Scientist: The target is COX assembly mitochondrial protein from Kickxellaceae: MSPEEKERMMTPKPPVDTPQLSPTLQLSSLTRREENAVIELRRKHASARCASALRLFSECSSQYTIGVVWKCREMKEIMNECLRRANTVEDMDRARSIVLSEKLQRLEQTKDKPRTLI

The starting minibinder is: MKKEGFIYVFVEDITIQFIIAKNEDGTYNVELSFTDEKKPPEEPFEDGIFLERSKSKKEAELFAKILAIFFSMQ

Colleague: All structures and binding effects here are computed, and would need experiments to confirm them.

Scientist: The first step is S33E, at a binder strand serine that hydrogen-bonds to target R43. What happens?

Colleague: Predicted affinity decreases, so the starting design remains our reference, the best so far. Glutamate could in principle pair with arginine, but E33 holds no lasting contact. Its longer side chain may not suit the geometry.

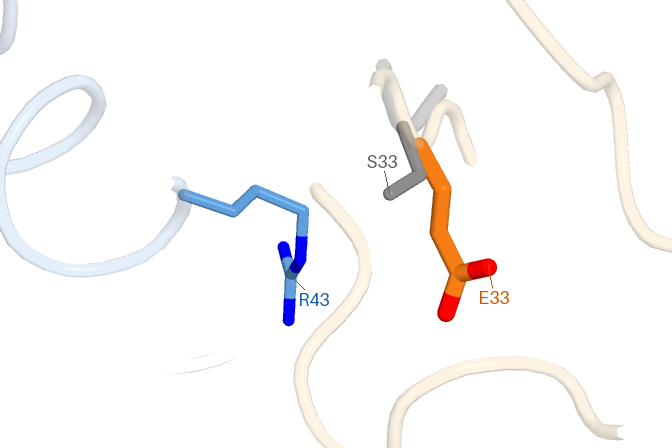
S33E beside target R43, with the old side chain gray, the new one orange and target residues blue. Dashes in these pictures mark polar contacts in a single prediction; the text follows the consensus of the predictions, so the two can differ.

Scientist: On the binder's helix, F71 rests against target F57, K76, M79 and N80. What about F71Y?

Colleague: That variant is less likely to bind, by the model. Y71 keeps only K76 and M79, and binder F63 loses target T65. The added hydroxyl probably fits poorly in this largely nonpolar spot.

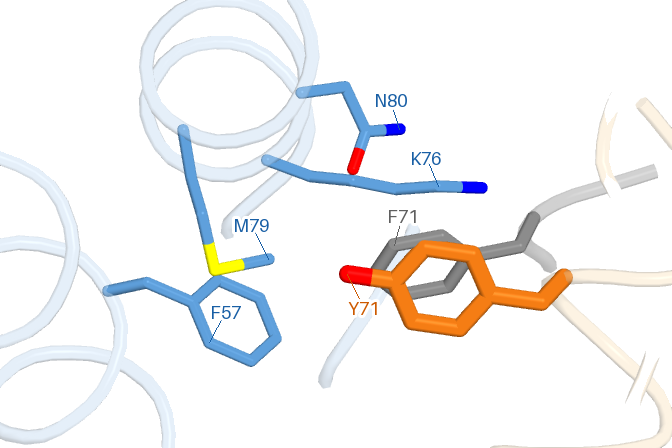
F71Y with target F57, K76, M79 and N80.

Scientist: Next come F34N and D36E together. Binder F34 contacts target R43, A46 and L83, while binder D36 touches target N87 and forms a salt bridge with R42.

Colleague: The pair lowers predicted affinity. E36 preserves the aspartate's contacts, whereas N34 keeps L83 and hydrogen-bonds to target S47 but gives up R43 and A46. Losing the ring is the likelier cause, though neither swap is tested alone.

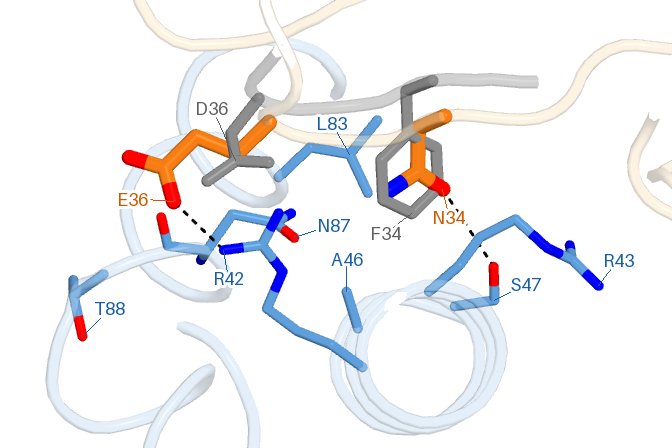
F34N and D36E with target R42, R43, A46, S47, L83 and N87.

Scientist: Binder E52, on a strand, only grazes target S61, S62, Y64 and T65. How does E52Q fare?

Colleague: Predicted affinity increases, and this becomes the reference. Q52 hydrogen-bonds to the target backbone at S61 and Y64. An amide can donate hydrogen bonds to backbone carbonyls while a carboxylate cannot, which plausibly explains the gain.

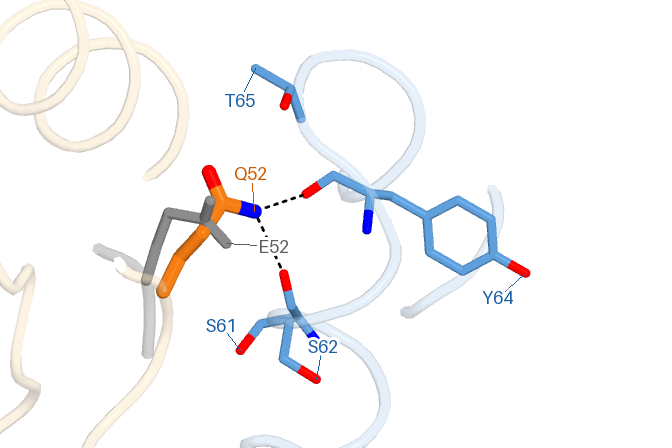
E52Q with target S61, S62, Y64 and T65.

Scientist: And I66M? The binder's helical I66 leans on the target's own I66.

Colleague: Predicted affinity is about unchanged, so isoleucine stays. M66 reaches target V68 and V69, but binder L51 loses target S58, and binder F70 loses target F57 and V68. The gains and losses may cancel.

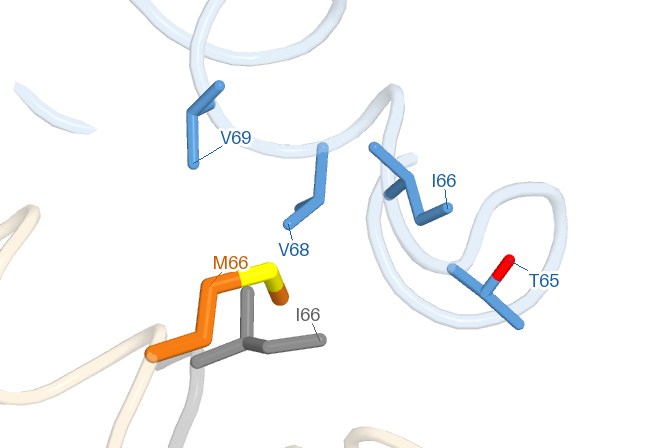
Binder I66M with target T65, I66, V68 and V69.

Scientist: What does F71P do, replacing the binder ring that meets target F57, K76, M79 and N80?

Colleague: By the model, it is far less likely to bind. The complex cannot be placed reliably, so there are no new contacts to describe. Proline removes the ring and a backbone hydrogen-bond donor, and may distort the helix.

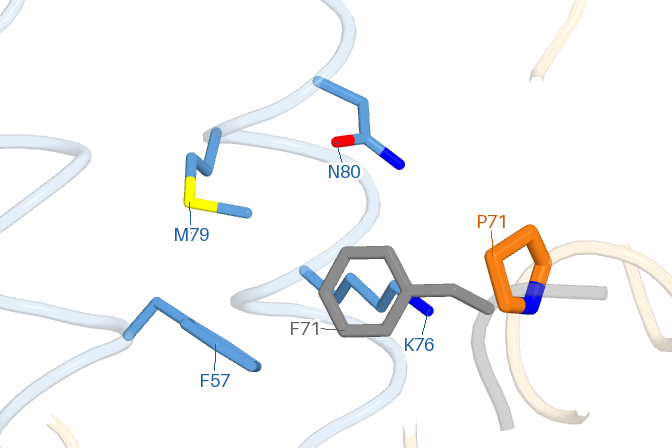
F71P with target F57, K76, M79 and N80.

Scientist: V11T changes a binder strand residue that just brushes target N80. Does it matter?

Colleague: Predicted affinity hardly moves, and the reference stands. T11 has no persistent target contact. Elsewhere, binder E42 gains a salt bridge to target R32, and binder S33 loses its bond to target R43. Position 11 seems peripheral.

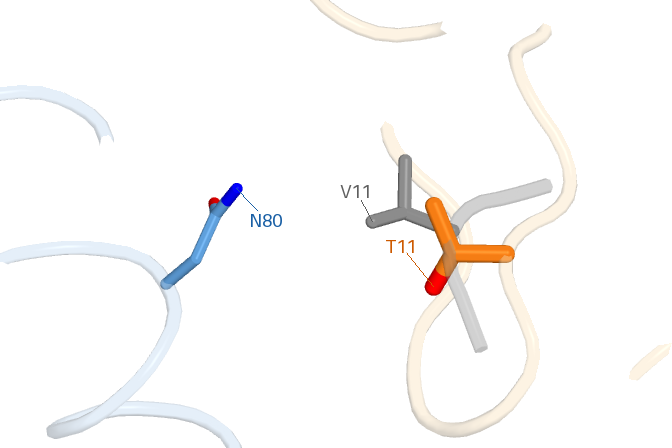
V11T near target N80.

Scientist: Now take T35W with D36A. Binder T35 skims target I39 and R43, and neighboring D36 has its contacts with target R42 and N87.

Colleague: The model finds this about as likely to bind, so neither swap is kept. W35 lies against I39, while A36 still touches R42 but loses the salt bridge and N87. The new packing may offset those losses.

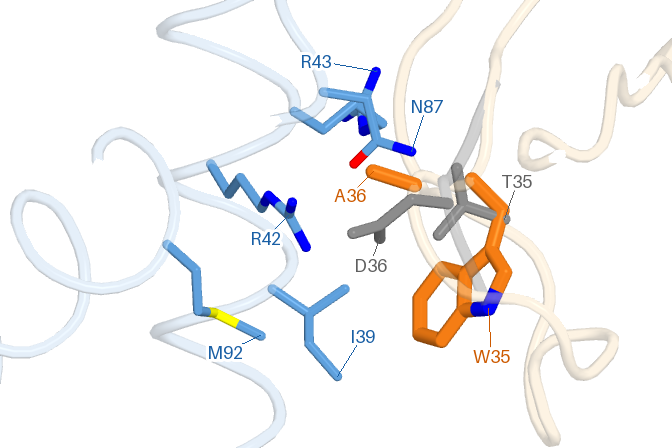
T35W and D36A with target I39, R42, R43 and N87.

Scientist: In a binder loop, F45 sits against target E40 and R43. What follows from F45K?

Colleague: The design is more likely to bind, by the model, and K45 joins the reference. It forms a salt bridge with E40 and still touches R43. That pairing apparently outweighs both the nearby positive charge of R43 and the loss of binder F34's backbone hydrogen bond to it.

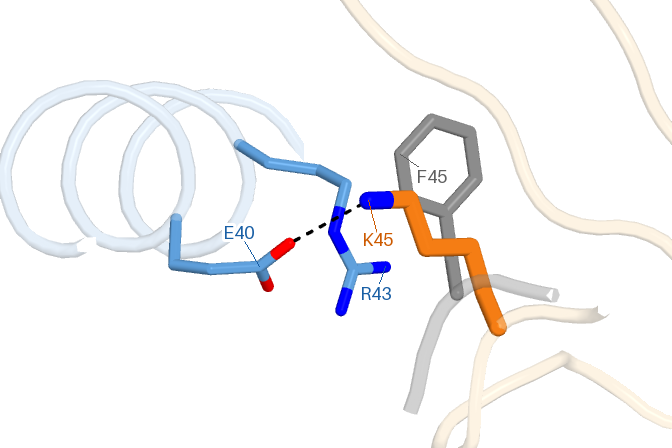
F45K with target E40 and R43.

Scientist: How about F71V, again at the binder position facing target F57, K76, M79 and N80?

Colleague: Predicted affinity decreases sharply. V71 makes only a backbone hydrogen bond to N80, and binder L51 and Q52 lose their hold on target S61. Valine is hydrophobic but probably too short. Together with tyrosine and proline, it suggests that this site needs phenylalanine's particular shape and nonpolar tip.

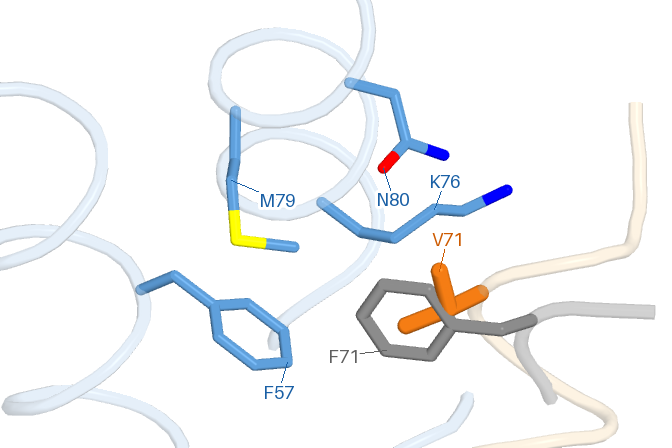
F71V with target F57, K76, M79 and N80.

Scientist: On the same binder helix, L67 contacts target V68. What is the effect of L67V?

Colleague: There is a decrease in predicted affinity, so leucine stays. V67 scarcely reaches target F57 and V68, and binder F70 also loses V68. The shorter side chain likely loosens this hydrophobic cluster.

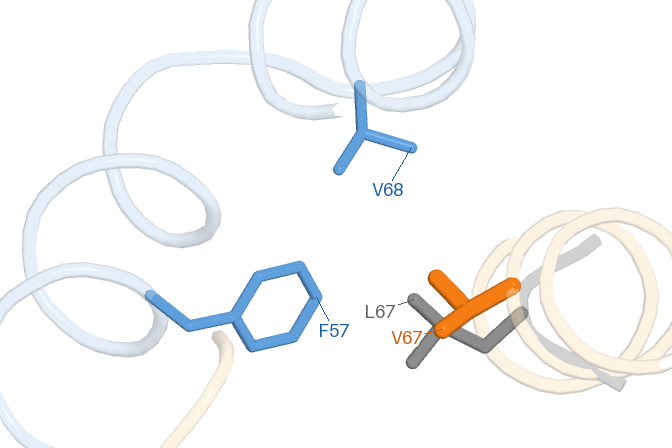
L67V with target F57 and V68.

Scientist: The next step combines the binder loop swaps D36F and E46K. D36 touches target N87 and holds R42 through a salt bridge and a backbone hydrogen bond, while E46 has no regular target partner.

Colleague: Together they increase predicted affinity, and both enter the reference. F36 lies against target R42, A46 and N87, and binder D13 gains a hydrogen bond to N87. K46 finds no stable partner either. Broader packing may more than replace the salt bridge, but the shift in overall charge could also contribute, so neither swap gets sole credit.

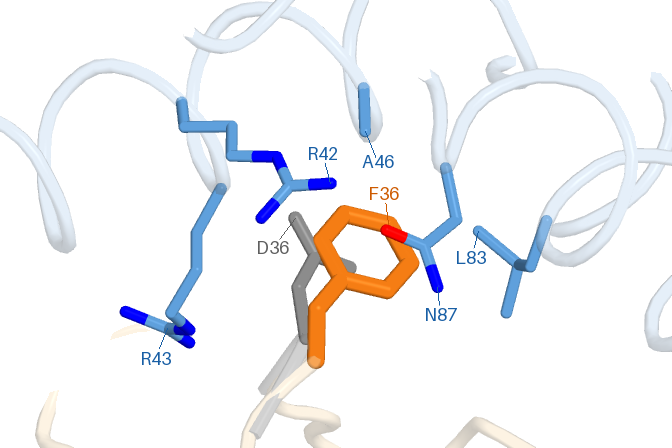
D36F with target R42, R43, A46, L83 and N87.

Scientist: What about F50I with M73E? Binder F50, on a strand, makes a backbone hydrogen bond to target S58. Binder M73, near the chain's end, makes one to target K76 and touches V69.

Colleague: Predicted affinity stays level, and the reference is unchanged. E73 trades methionine's contacts for a salt bridge to target R73, I50 only grazes S58, and binder L51 loses its packing against target S61. It may be an even exchange.

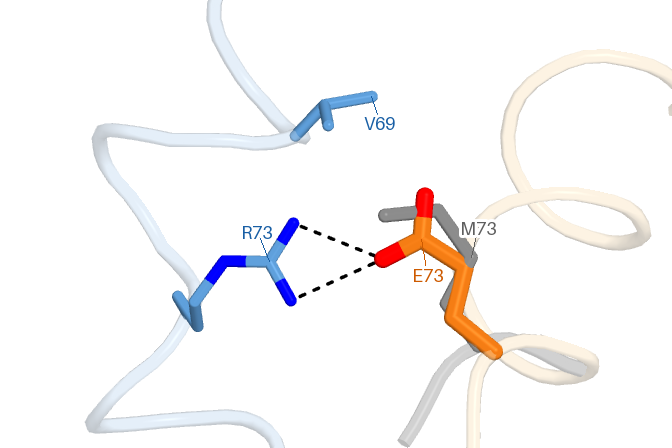
M73E with target V69 and R73.

Scientist: Binder F36 now meets target R42, A46 and N87. What does F36Q do?

Colleague: It leaves the design about as likely to bind, by the model, so F36 stays. Q36 keeps R42 and N87 and hydrogen-bonds to the target backbone at R43 and A86. Polar contacts can apparently stand in for the ring here.

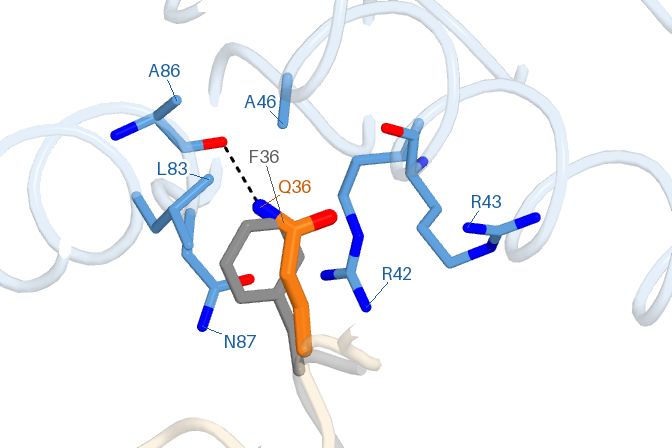
F36Q with target R42, R43, A46, A86 and N87.

Scientist: And F36Y with Q74N? Binder F36 has those same partners, and terminal Q74 makes a backbone hydrogen bond to target R73.

Colleague: No real change appears in predicted affinity, and neither is adopted. Y36 keeps the ring's contacts, adds target L83 and hydrogen-bonds to its backbone, while N74 hardly reaches R73. The effects may cancel, or both may be small.

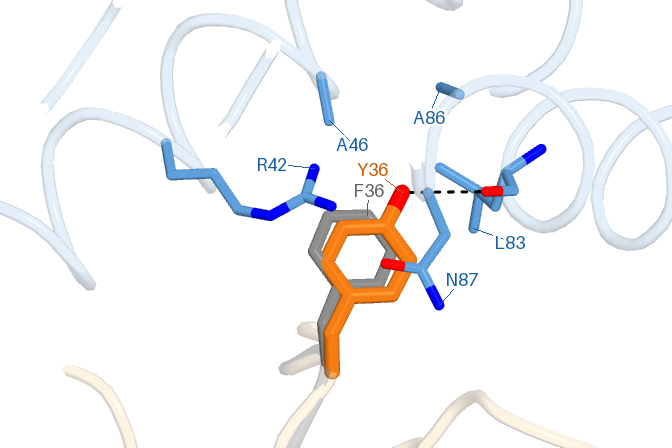
F36Y with target R42, A46, L83 and N87.

Scientist: Binder loop residue D13 hydrogen-bonds to target N87. How does D13Q compare?

Colleague: Predicted affinity holds steady, and D13 remains. Q13 only brushes N87, suggesting that this hydrogen bond contributes little.

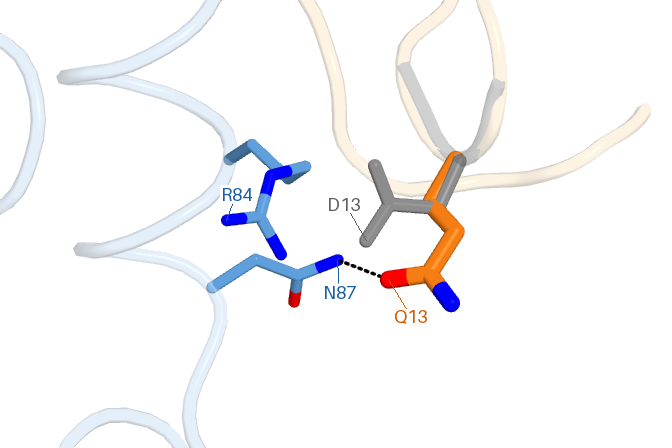
D13Q with target R84 and N87.

Scientist: Which design comes out best overall?

Colleague: The one carrying E52Q, F45K, D36F and E46K, which by the model is far more likely to bind than the start: MKKEGFIYVFVEDITIQFIIAKNEDGTYNVELSFTFEKKPPEEPKKDGIFLQRSKSKKEAELFAKILAIFFSMQ

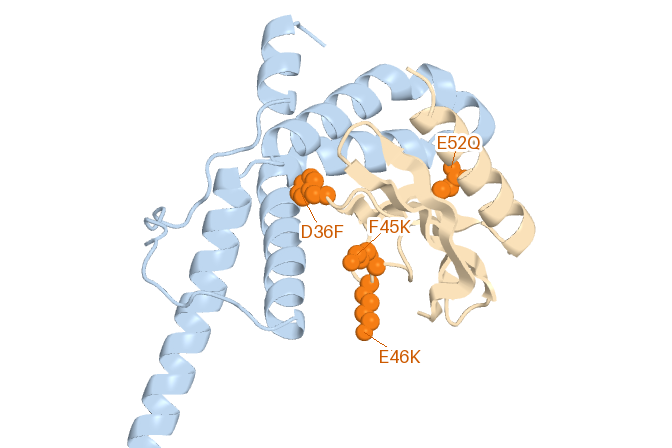
The final complex, with the target pale blue, the binder pale orange and side chains that differ from the start as orange spheres.

Scientist: So what does this target want from a binder?

Colleague: The predictions favor a hydrophobic core, with binder L32, L51, L67, F70 and F71 covering the target surface around F57, V68 and M79. Phenylalanine is preferred at 71 and leucine at 67. Binder F34, against target A46 and L83, probably matters too.

Around that core, they favor an amide at binder 52 to meet the target backbone, a positive charge at binder 45 facing target E40, and a small serine at binder 33 beside target R43. Binder 36 accepts sizeable neutral side chains, aromatic or amide, at least alongside binder K46. In the binder, they argue against glutamate at 33, shortening 67 to valine, and tyrosine or especially valine or proline at 71.